User: What is the target, and where does the binder sit?

Expert: It is the mannitol-specific phosphotransferase enzyme IIA component from Mycoplasma, or possibly one domain of it. The site is mostly helical, with some loops, and mixes hydrophobic side chains with polar and acidic ones. All structures and changes in binding here come from computation, with nothing measured.

User: The target sequence is: MLETKNIYKKIYLNKTFNSKQECLDYLKELLKQENVSLEYIDSINKREEDCSFNIGSKIAIPHGIYEGMLSLKNSLIVVIHLQKPLIWDNSEVQLVIGLALKQEDQIDMLQNIAINAMNDDLFNDLLKNPTIDKVISFCTKQ

The starting 87-residue minibinder is: MESRKERRRRRRKERVKEIFKEIREFYKSSKSSLDELLDENPDDPELRRLVGRFFDLFYIILPWLLKFILRVGEEEEEEEEEEEEEQ

Predicted starting complex, target first:
Amino acid sequence: MLETKNIYKKIYLNKTFNSKQECLDYLKELLKQENVSLEYIDSINKREEDCSFNIGSKIAIPHGIYEGMLSLKNSLIVVIHLQKPLIWDNSEVQLVIGLALKQEDQIDMLQNIAINAMNDDLFNDLLKNPTIDKVISFCTKQ
Amino acid sequence: MESRKERRRRRRKERVKEIFKEIREFYKSSKSSLDELLDENPDDPELRRLVGRFFDLFYIILPWLLKFILRVGEEEEEEEEEEEEEQ
Repeated sequence: MLETKNIYKKIYLNKTFNSKQECLDYLKELLKQENVSLEYIDSINKREEDCSFNIGSKIAIPHGIYEGMLSLKNSLIVVIHLQKPLIWDNSEVQLVIGLALKQEDQIDMLQNIAINAMNDDLFNDLLKNPTIDKVISFCTKQ
Repeated sequence: MESRKERRRRRRKERVKEIFKEIREFYKSSKSSLDELLDENPDDPELRRLVGRFFDLFYIILPWLLKFILRVGEEEEEEEEEEEEEQ
């Protein structure tokens, strides 16, 4: 109950973009504002060349590569809720979770995302009526 | 008063938790063993590069595994609902 996670969270609600790239550019600027290393941010571009960040269930998880992750001082997520679904590599995305996490924190975060995405009622409510607290709950164990 | 759909979702959640528990244990064990190997071979840059590639591959695979796990669970749920409606 009194334990705190060492993962910083920055949450932006009801954003609108015309393309995946506009959303990714916005995410990269937010990471720069949070003093995430340019090495890690550049590695996100390299990772996207290998695979899509769209994991289905209206979620995308932009992230970098392991070598870039080694330059991180702190674990951080930047969450961008989209007011309207955006077509992202052949399916809709409405929640974009940018990961700048140390490896152990990423394993835990992916578990949380998987479990909470399976609760359709809560997730659809989050997408339709977003709040900071709902996003935090979606990304944490509870 | 748990419905049939709620039981299916609960079982899927438990399965996902078990999978991630095994992933976390594997990562911790692998990291411990590989860090020891690197400590025993501090002047071997090829070994360091190979260990780095292993963890980078691991860093890639988790998002794909999540996508696959969620898709398979949805397919199983749809098949069960169709069978019930046909009866």

How do they meet?

Expert: The binder's helix 1 lies along target Ile107, Ile115 and Met118, while its helix 2 runs from target Tyr66 toward Ile55 and Ala114. Swaps are always in the binder, and the partners they touch are the target's.

User: What happens with p.Gly52Tyr and p.Tyr59Asn?

Expert: Gly52 grazes Tyr66, while Tyr59 packs against Ile65, Tyr66 and Met69 and hydrogen bonds to Gln106. The pair is predicted to strengthen binding and becomes the current lead. Tyr52 covers target Tyr66, Glu67 and Leu70, and Asn59 hydrogen bonds to Gln103, Gln106 and, through backbone, Arg47 and His63. Added packing and a compact polar group may both help.

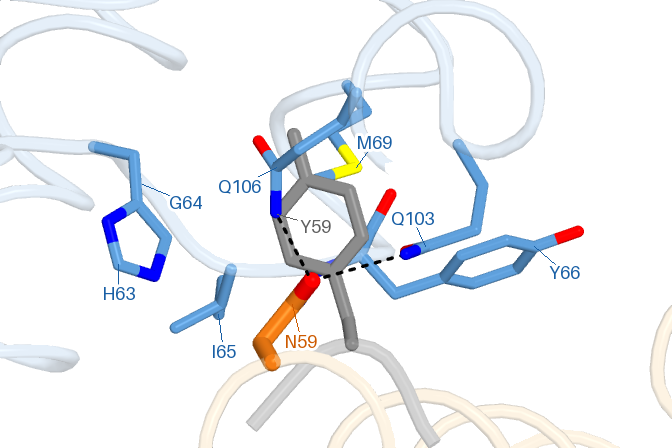
The p.Tyr59Asn swap near target His63, Tyr66, Gln103 and Gln106, with the old side chain gray, the new one orange and target residues blue. Throughout, dashed lines are the polar contacts of just the one model drawn; the text follows the consensus of the predictions, so the two can differ.

User: And p.Lys13Thr, p.Arg24Asn, p.Phe58His and p.Ile60Gln?

Expert: Lys13 touches Ile115, Phe58 skims Gln103, and Ile60 meets Asp50. Arg24 makes a salt bridge with Asp108 and a hydrogen bond to Gln111. Predicted affinity is lower. Thr13 keeps Ile115, His58 hydrogen bonds to Gln103 and Gln60 meets Arg47, but the short, neutral Asn24 loses both of arginine's polar links, a plausible cost.

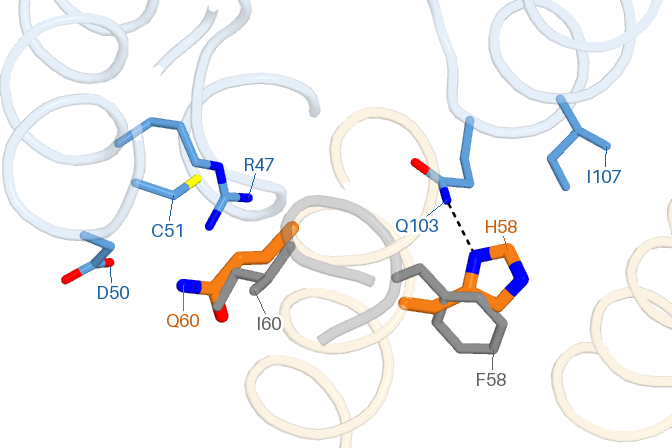
The p.Ile60Gln and p.Phe58His swaps with target Arg47, Asp50, Gln103 and Ile107.

User: What about p.Asp43Gly, p.Asn59Asp and p.Ile60Leu?

Expert: Asp43 is in a loop with no steady partner, Asn59 holds its hydrogen bonds, and Ile60 rests on Asp50. This mutant is expected to be a weaker binder. Gly43 remains unengaged and Leu60 adds Cys51, but Asp59 only brushes its neighbours. A carboxylate, unable to donate hydrogen bonds, probably suits this spot less than an amide.

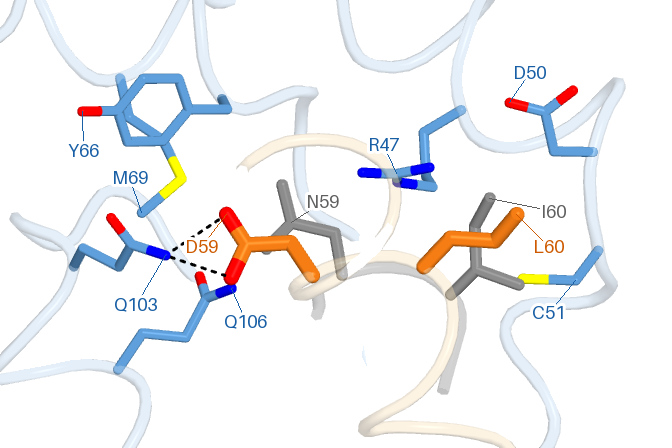
The p.Asn59Asp and p.Ile60Leu swaps with target Asp50, Cys51, Gln103 and Gln106.

User: How do p.Lys13Gln, p.Lys28Arg and p.Glu74Lys fare?

Expert: Lys13 lies on Ile115, Lys28 hardly reaches Glu104, and Glu74 has no lasting contact. They give a predicted gain, making this the current lead. Gln13 hydrogen bonds to the Ile115 backbone and adds Met118, Arg28 forms a salt bridge with Glu104, and Lys74 grazes Ser57. More positive charge may suit the site's acidic edges.

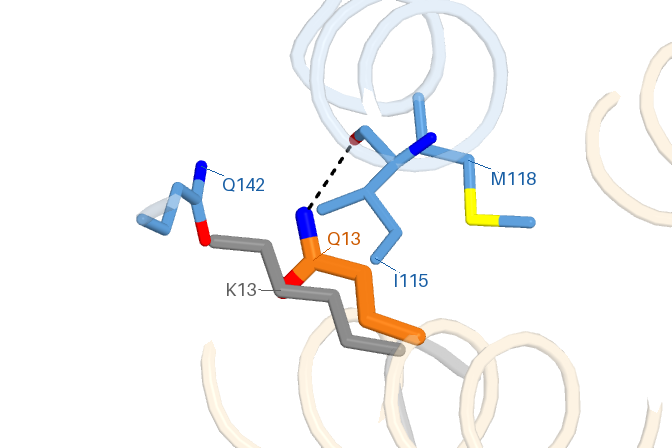
The p.Lys13Gln swap with target Ile115, Met118 and Gln142.

User: What do p.Arg9Tyr, p.Arg24Tyr and p.Asn59Gln do?

Expert: Arg9 packs on Met118 and Asn119, Arg24 holds Asp108 and Gln111, and Asn59 bonds to Gln103 and Gln106. The result is a large predicted loss. Tyr9 keeps the same partners, and Gln59 stays well connected, though without the Gln103 bond. Tyr24 merely packs on Glu104 and Ile107, so the missing salt bridge is again a suspect.

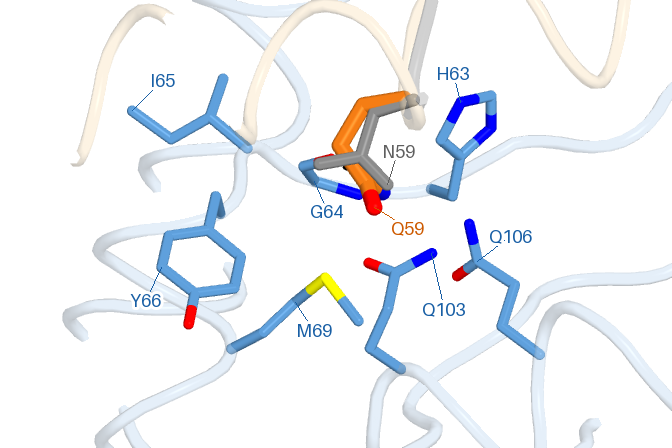
The p.Asn59Gln swap with target His63, Gly64, Ile65, Met69 and Gln106.

User: And p.Asn59Asp with p.Trp64Asp?

Expert: Asn59 has its polar network, while Trp64 has no steady partner. These swaps are expected to reduce affinity. Asp59 retains Met69 and Gln103 but drops Arg47, His63 and Gln106, and Asp64 barely reaches Cys51. The thinner network may be responsible, although aspartate at 59 never appears alone.

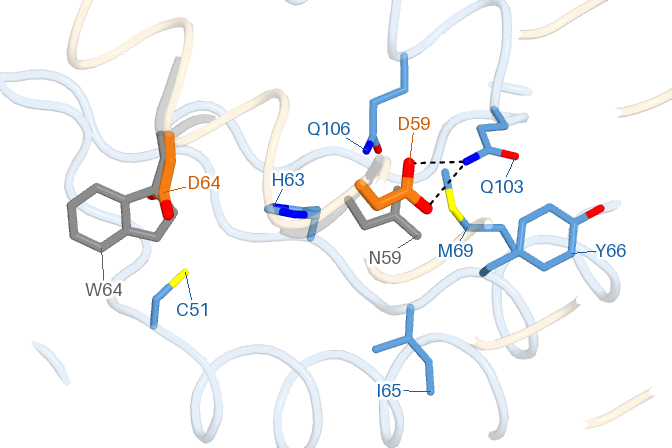
The p.Asn59Asp and p.Trp64Asp swaps with target Cys51, Met69, Gln103 and Gln106.

User: What comes of p.Gln13Ile and p.Leu66Phe?

Expert: Gln13 bonds to the Ile115 backbone and touches Met118, and Leu66 sits against Ile55 and Ala114. The pair is predicted to weaken binding. Ile13 keeps only its packing on Ile115. Phe66 adds Ile113, but binder Leu70 loses Ala114, so crowding by the ring or the lost hydrogen bond could be the cause.

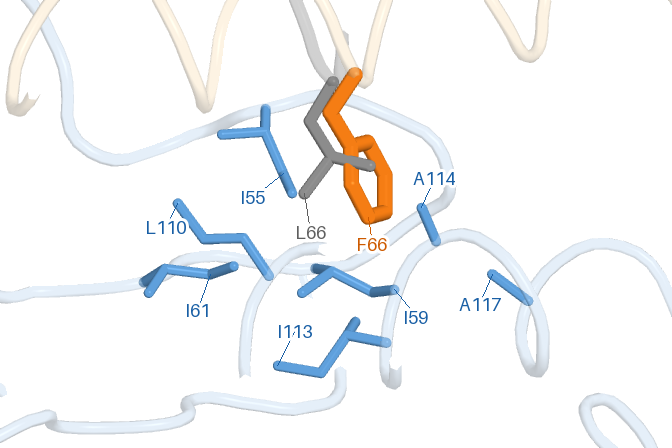
The p.Leu66Phe swap with target Ile55, Leu110, Ile113 and Ala114.

User: How about p.Arg9Gln, p.Arg24Thr, p.Phe55Ile and p.Leu70Ala?

Expert: Arg9 meets Met118 and Asn119, Arg24 holds Asp108 and Gln111, Phe55 leans on Tyr66, and Leu70 covers Ala114 and Ala117. Predicted affinity is much lower. Gln9 disengages, Thr24 only skims Ile107, Ile55 keeps Tyr66, and Ala70 touches Met118 instead. Shrinking several interface side chains probably sacrifices both polar links and packing.

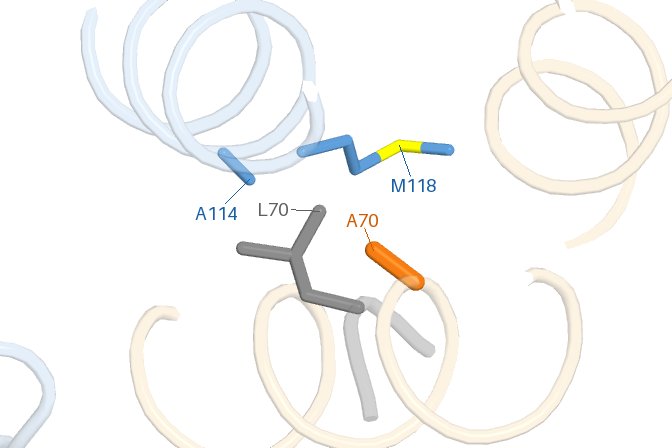
The p.Leu70Ala swap with target Ala114 and Met118, the old binder overlaid on the new pose.

User: What happens with p.Ile23Leu and p.Asp56Tyr?

Expert: Ile23 packs against Ile107, and Asp56 hydrogen bonds to the Tyr66 backbone. This is expected to be a far weaker binder. No reliable pose emerges, so contacts cannot explain it. Tyrosine may be too bulky so near the target's backbone, but the leucine could also matter.

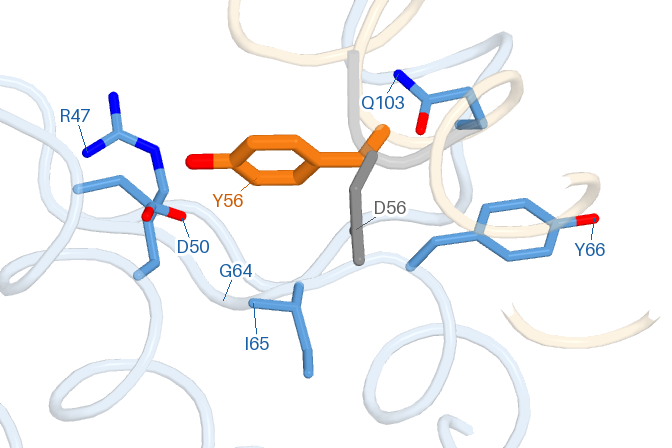
The p.Asp56Tyr swap overlaid on the earlier pose, near target Arg47, Asp50, Ile65 and Tyr66.

User: And p.Arg12Phe, p.Asp56Asn, p.Ile60Lys and p.Glu77Gln?

Expert: Arg12 touches Met118, Asp56 bonds to the Tyr66 backbone, Ile60 meets Asp50, and Glu77 sits near the like-charged Asp120. The set is expected to enhance affinity and becomes the current lead. Phe12 packs on Met118, Asn56 keeps the backbone bond and adds one to Glu67, Lys60 forms a salt bridge with Asp50, and Gln77 hydrogen bonds to Asp120. Better matching of the target's acids is a likely reason, though no swap can be singled out.

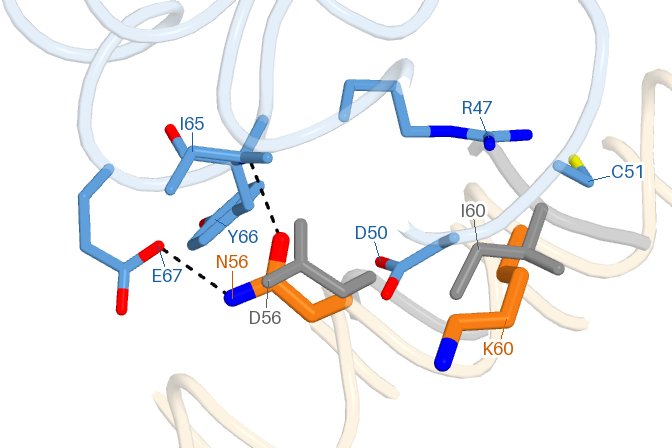
The p.Asp56Asn and p.Ile60Lys swaps with target Asp50, Tyr66 and Glu67.

User: What about p.Arg11Glu, p.Leu34Phe and p.Leu62Val?

Expert: Only Leu62 has a steady partner, Leu110. Predicted affinity is about the same, and the current lead stays. Glu11 and Phe34 remain off the interface, while Val62 only grazes Leu110, suggesting some tolerance for a smaller side chain there.

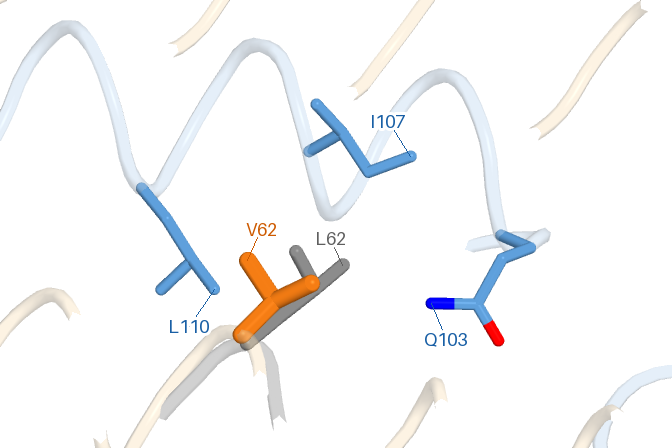
The p.Leu62Val swap with target Gln103, Ile107 and Leu110.

User: How do p.Val51Thr and p.Lys67Arg fare?

Expert: Val51 has no regular contact, and Lys67 lies against Ile55. Binding is predicted to be essentially unchanged, so neither is kept. Thr51 stays unengaged, while Arg67 retains Ile55 and hydrogen bonds to the Asn54 backbone. Either long, basic side chain seems to serve.

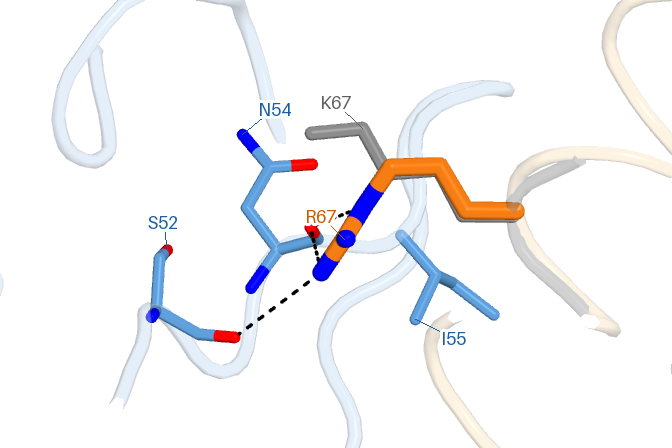
The p.Lys67Arg swap with target Ser52, Asn54 and Ile55.

User: What do p.Leu62Tyr, p.Lys67Phe, p.Ile69Trp and p.Lys74Phe do?

Expert: Leu62 meets Leu110, Lys67 meets Ile55, and Ile69 skims Ala114. In the current lead, Lys74 packs on Met118 and pairs with Asp120. The swaps are predicted to weaken binding sharply. Tyr62 and Phe67 gain hydrophobic partners, Trp69 has none, and Phe74 loses the salt bridge. The pose shifts, pulling binder Phe20 off Ile107 and Leu110, so the rings may be too large to seat together.

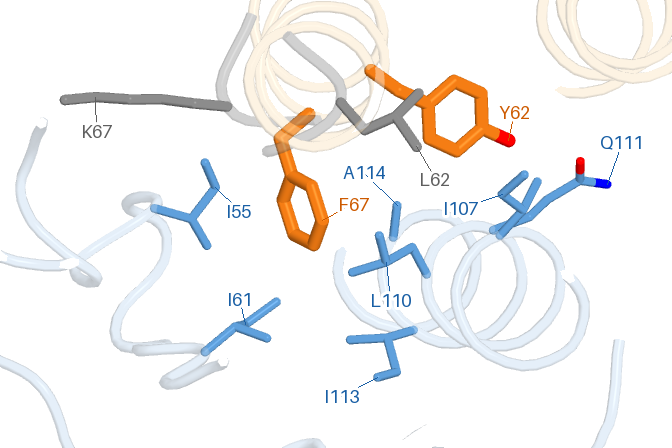
The p.Lys67Phe and p.Leu62Tyr swaps with target Ile55, Ile61, Ile107 and Leu110.

User: And p.Phe12Met, p.Arg28His and p.Phe55Ser?

Expert: Phe12 rests on Met118, Arg28 pairs with Glu104, and Phe55 leans on Tyr66. This mutant shows a predicted loss. Met12 and Ser55 keep those partners with smaller surfaces, and His28 trades the salt bridge for a hydrogen bond. Binder Ile23 and Arg24 also leave Ile107, suggesting a looser hold by helix 1.

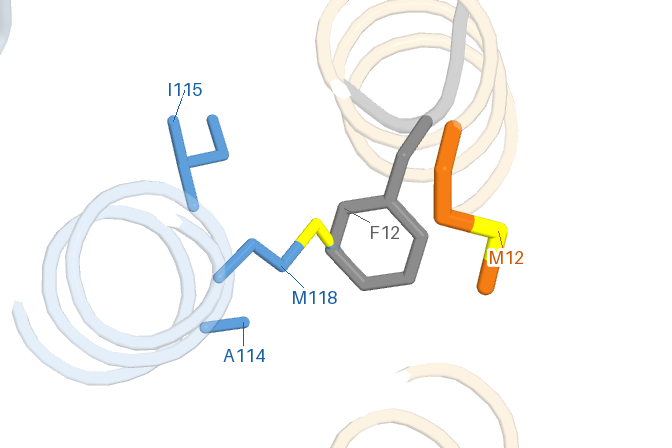
The p.Phe12Met swap with target Ala114, Ile115 and Met118.

User: What comes of p.Leu66Glu, p.Lys67Glu and p.Gln77Asp?

Expert: Leu66 nestles among Ile55, Leu110, Ile113 and Ala114, Lys67 touches Ile55, and Gln77 bonds to Asp120. Predicted affinity is far lower. With no dependable pose, only chemistry offers a reason: Glu66 would bury a charge in a hydrophobic patch, and Asp77 would face another acid.

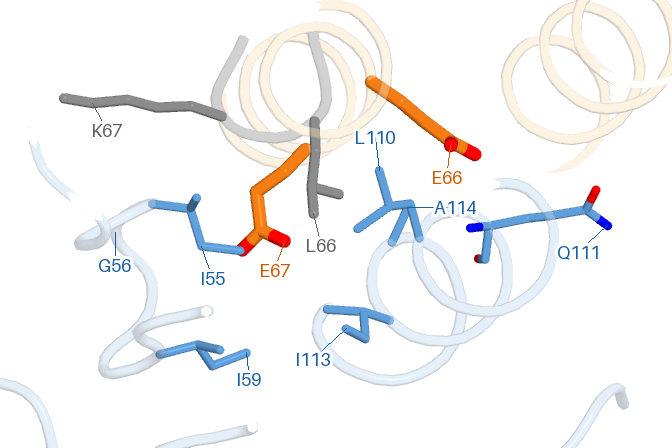
The p.Leu66Glu and p.Lys67Glu swaps overlaid on the earlier pose, near target Ile55, Leu110, Ile113 and Ala114.

User: How about p.Phe12Met with p.Phe58Ser?

Expert: Phe12 covers Met118, and Phe58 packs on Gln103 and Ile107. The pair is expected to reduce affinity. Met12 still meets Met118, but Ser58 loses Ile107 and barely reaches Gln103, while binder Asn59 drops its Gln103 bond. Lost aromatic surface at either position could account for it.

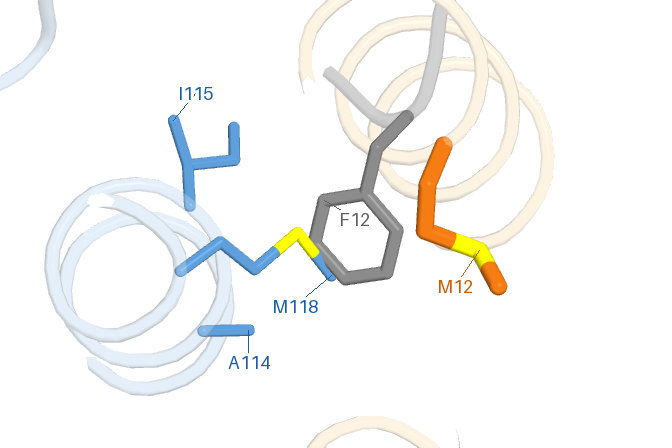
The p.Phe12Met swap with target Ala114, Ile115 and Met118.

User: What happens with p.Phe20Ile, p.Lys67Glu and p.Lys74Leu?

Expert: Phe20 spans Ile107, Leu110 and Gln111, Lys67 meets Ile55, and Lys74 holds Met118 and Asp120. This is expected to be a weaker binder. Ile20 retains only Gln111, Glu67 keeps Ile55, and Leu74 just brushes Met118. Reduced central packing and the missing Asp120 salt bridge probably both count.

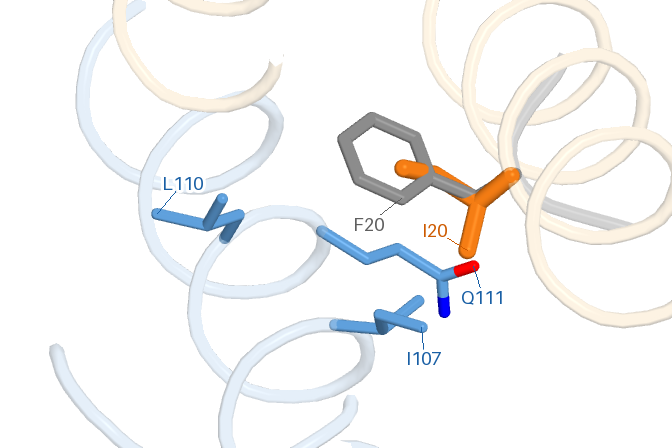
The p.Phe20Ile swap with target Ile107, Leu110 and Gln111.

User: Which design is best overall?

Expert: It is the current lead, carrying p.Arg12Phe, p.Lys13Gln, p.Lys28Arg, p.Gly52Tyr, p.Asp56Asn, p.Tyr59Asn, p.Ile60Lys, p.Glu74Lys and p.Glu77Gln. Its predicted affinity is much higher than the starting design's, and its interface is confidently modelled.

Its sequence is: MESRKERRRRRFQERVKEIFKEIREFYRSSKSSLDELLDENPDDPELRRLVYRFFNLFNKILPWLLKFILRVGKEEQEEEEEEEEEQ

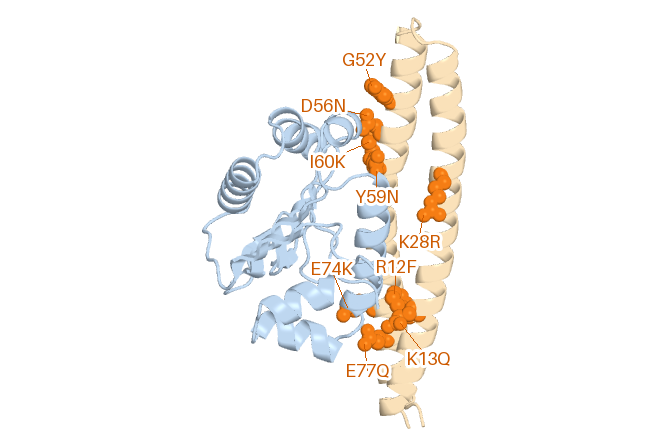
The final complex, with the target pale blue, the binder pale orange and side chains that differ from the start as orange spheres.

User: So what does this target want from a binder?

Expert: Since swaps come in groups, individual preferences are inferences. The predictions favor a well-fitted hydrophobic centre: binder Phe20, Ile23 and Phe58 on target Ile107, Leu66 and Leu70 around Ala114, Phe12 on Met118, and Tyr52 and Phe55 on Tyr66.

Around it, they favor basic side chains facing the target's acids: Arg24 with Asp108, Arg28 with Glu104, Lys60 with Asp50 and Lys74 with Asp120. Neutral amides suit binder positions 56, 59 and 77, with asparagine preferred at 59, and either lysine or arginine serves at 67.

They disfavor replacing Arg24, shrinking the interface phenylalanines, placing acids at 59, 66, 67 or 77, and adding bulky rings at 56, 62, 66 or 67.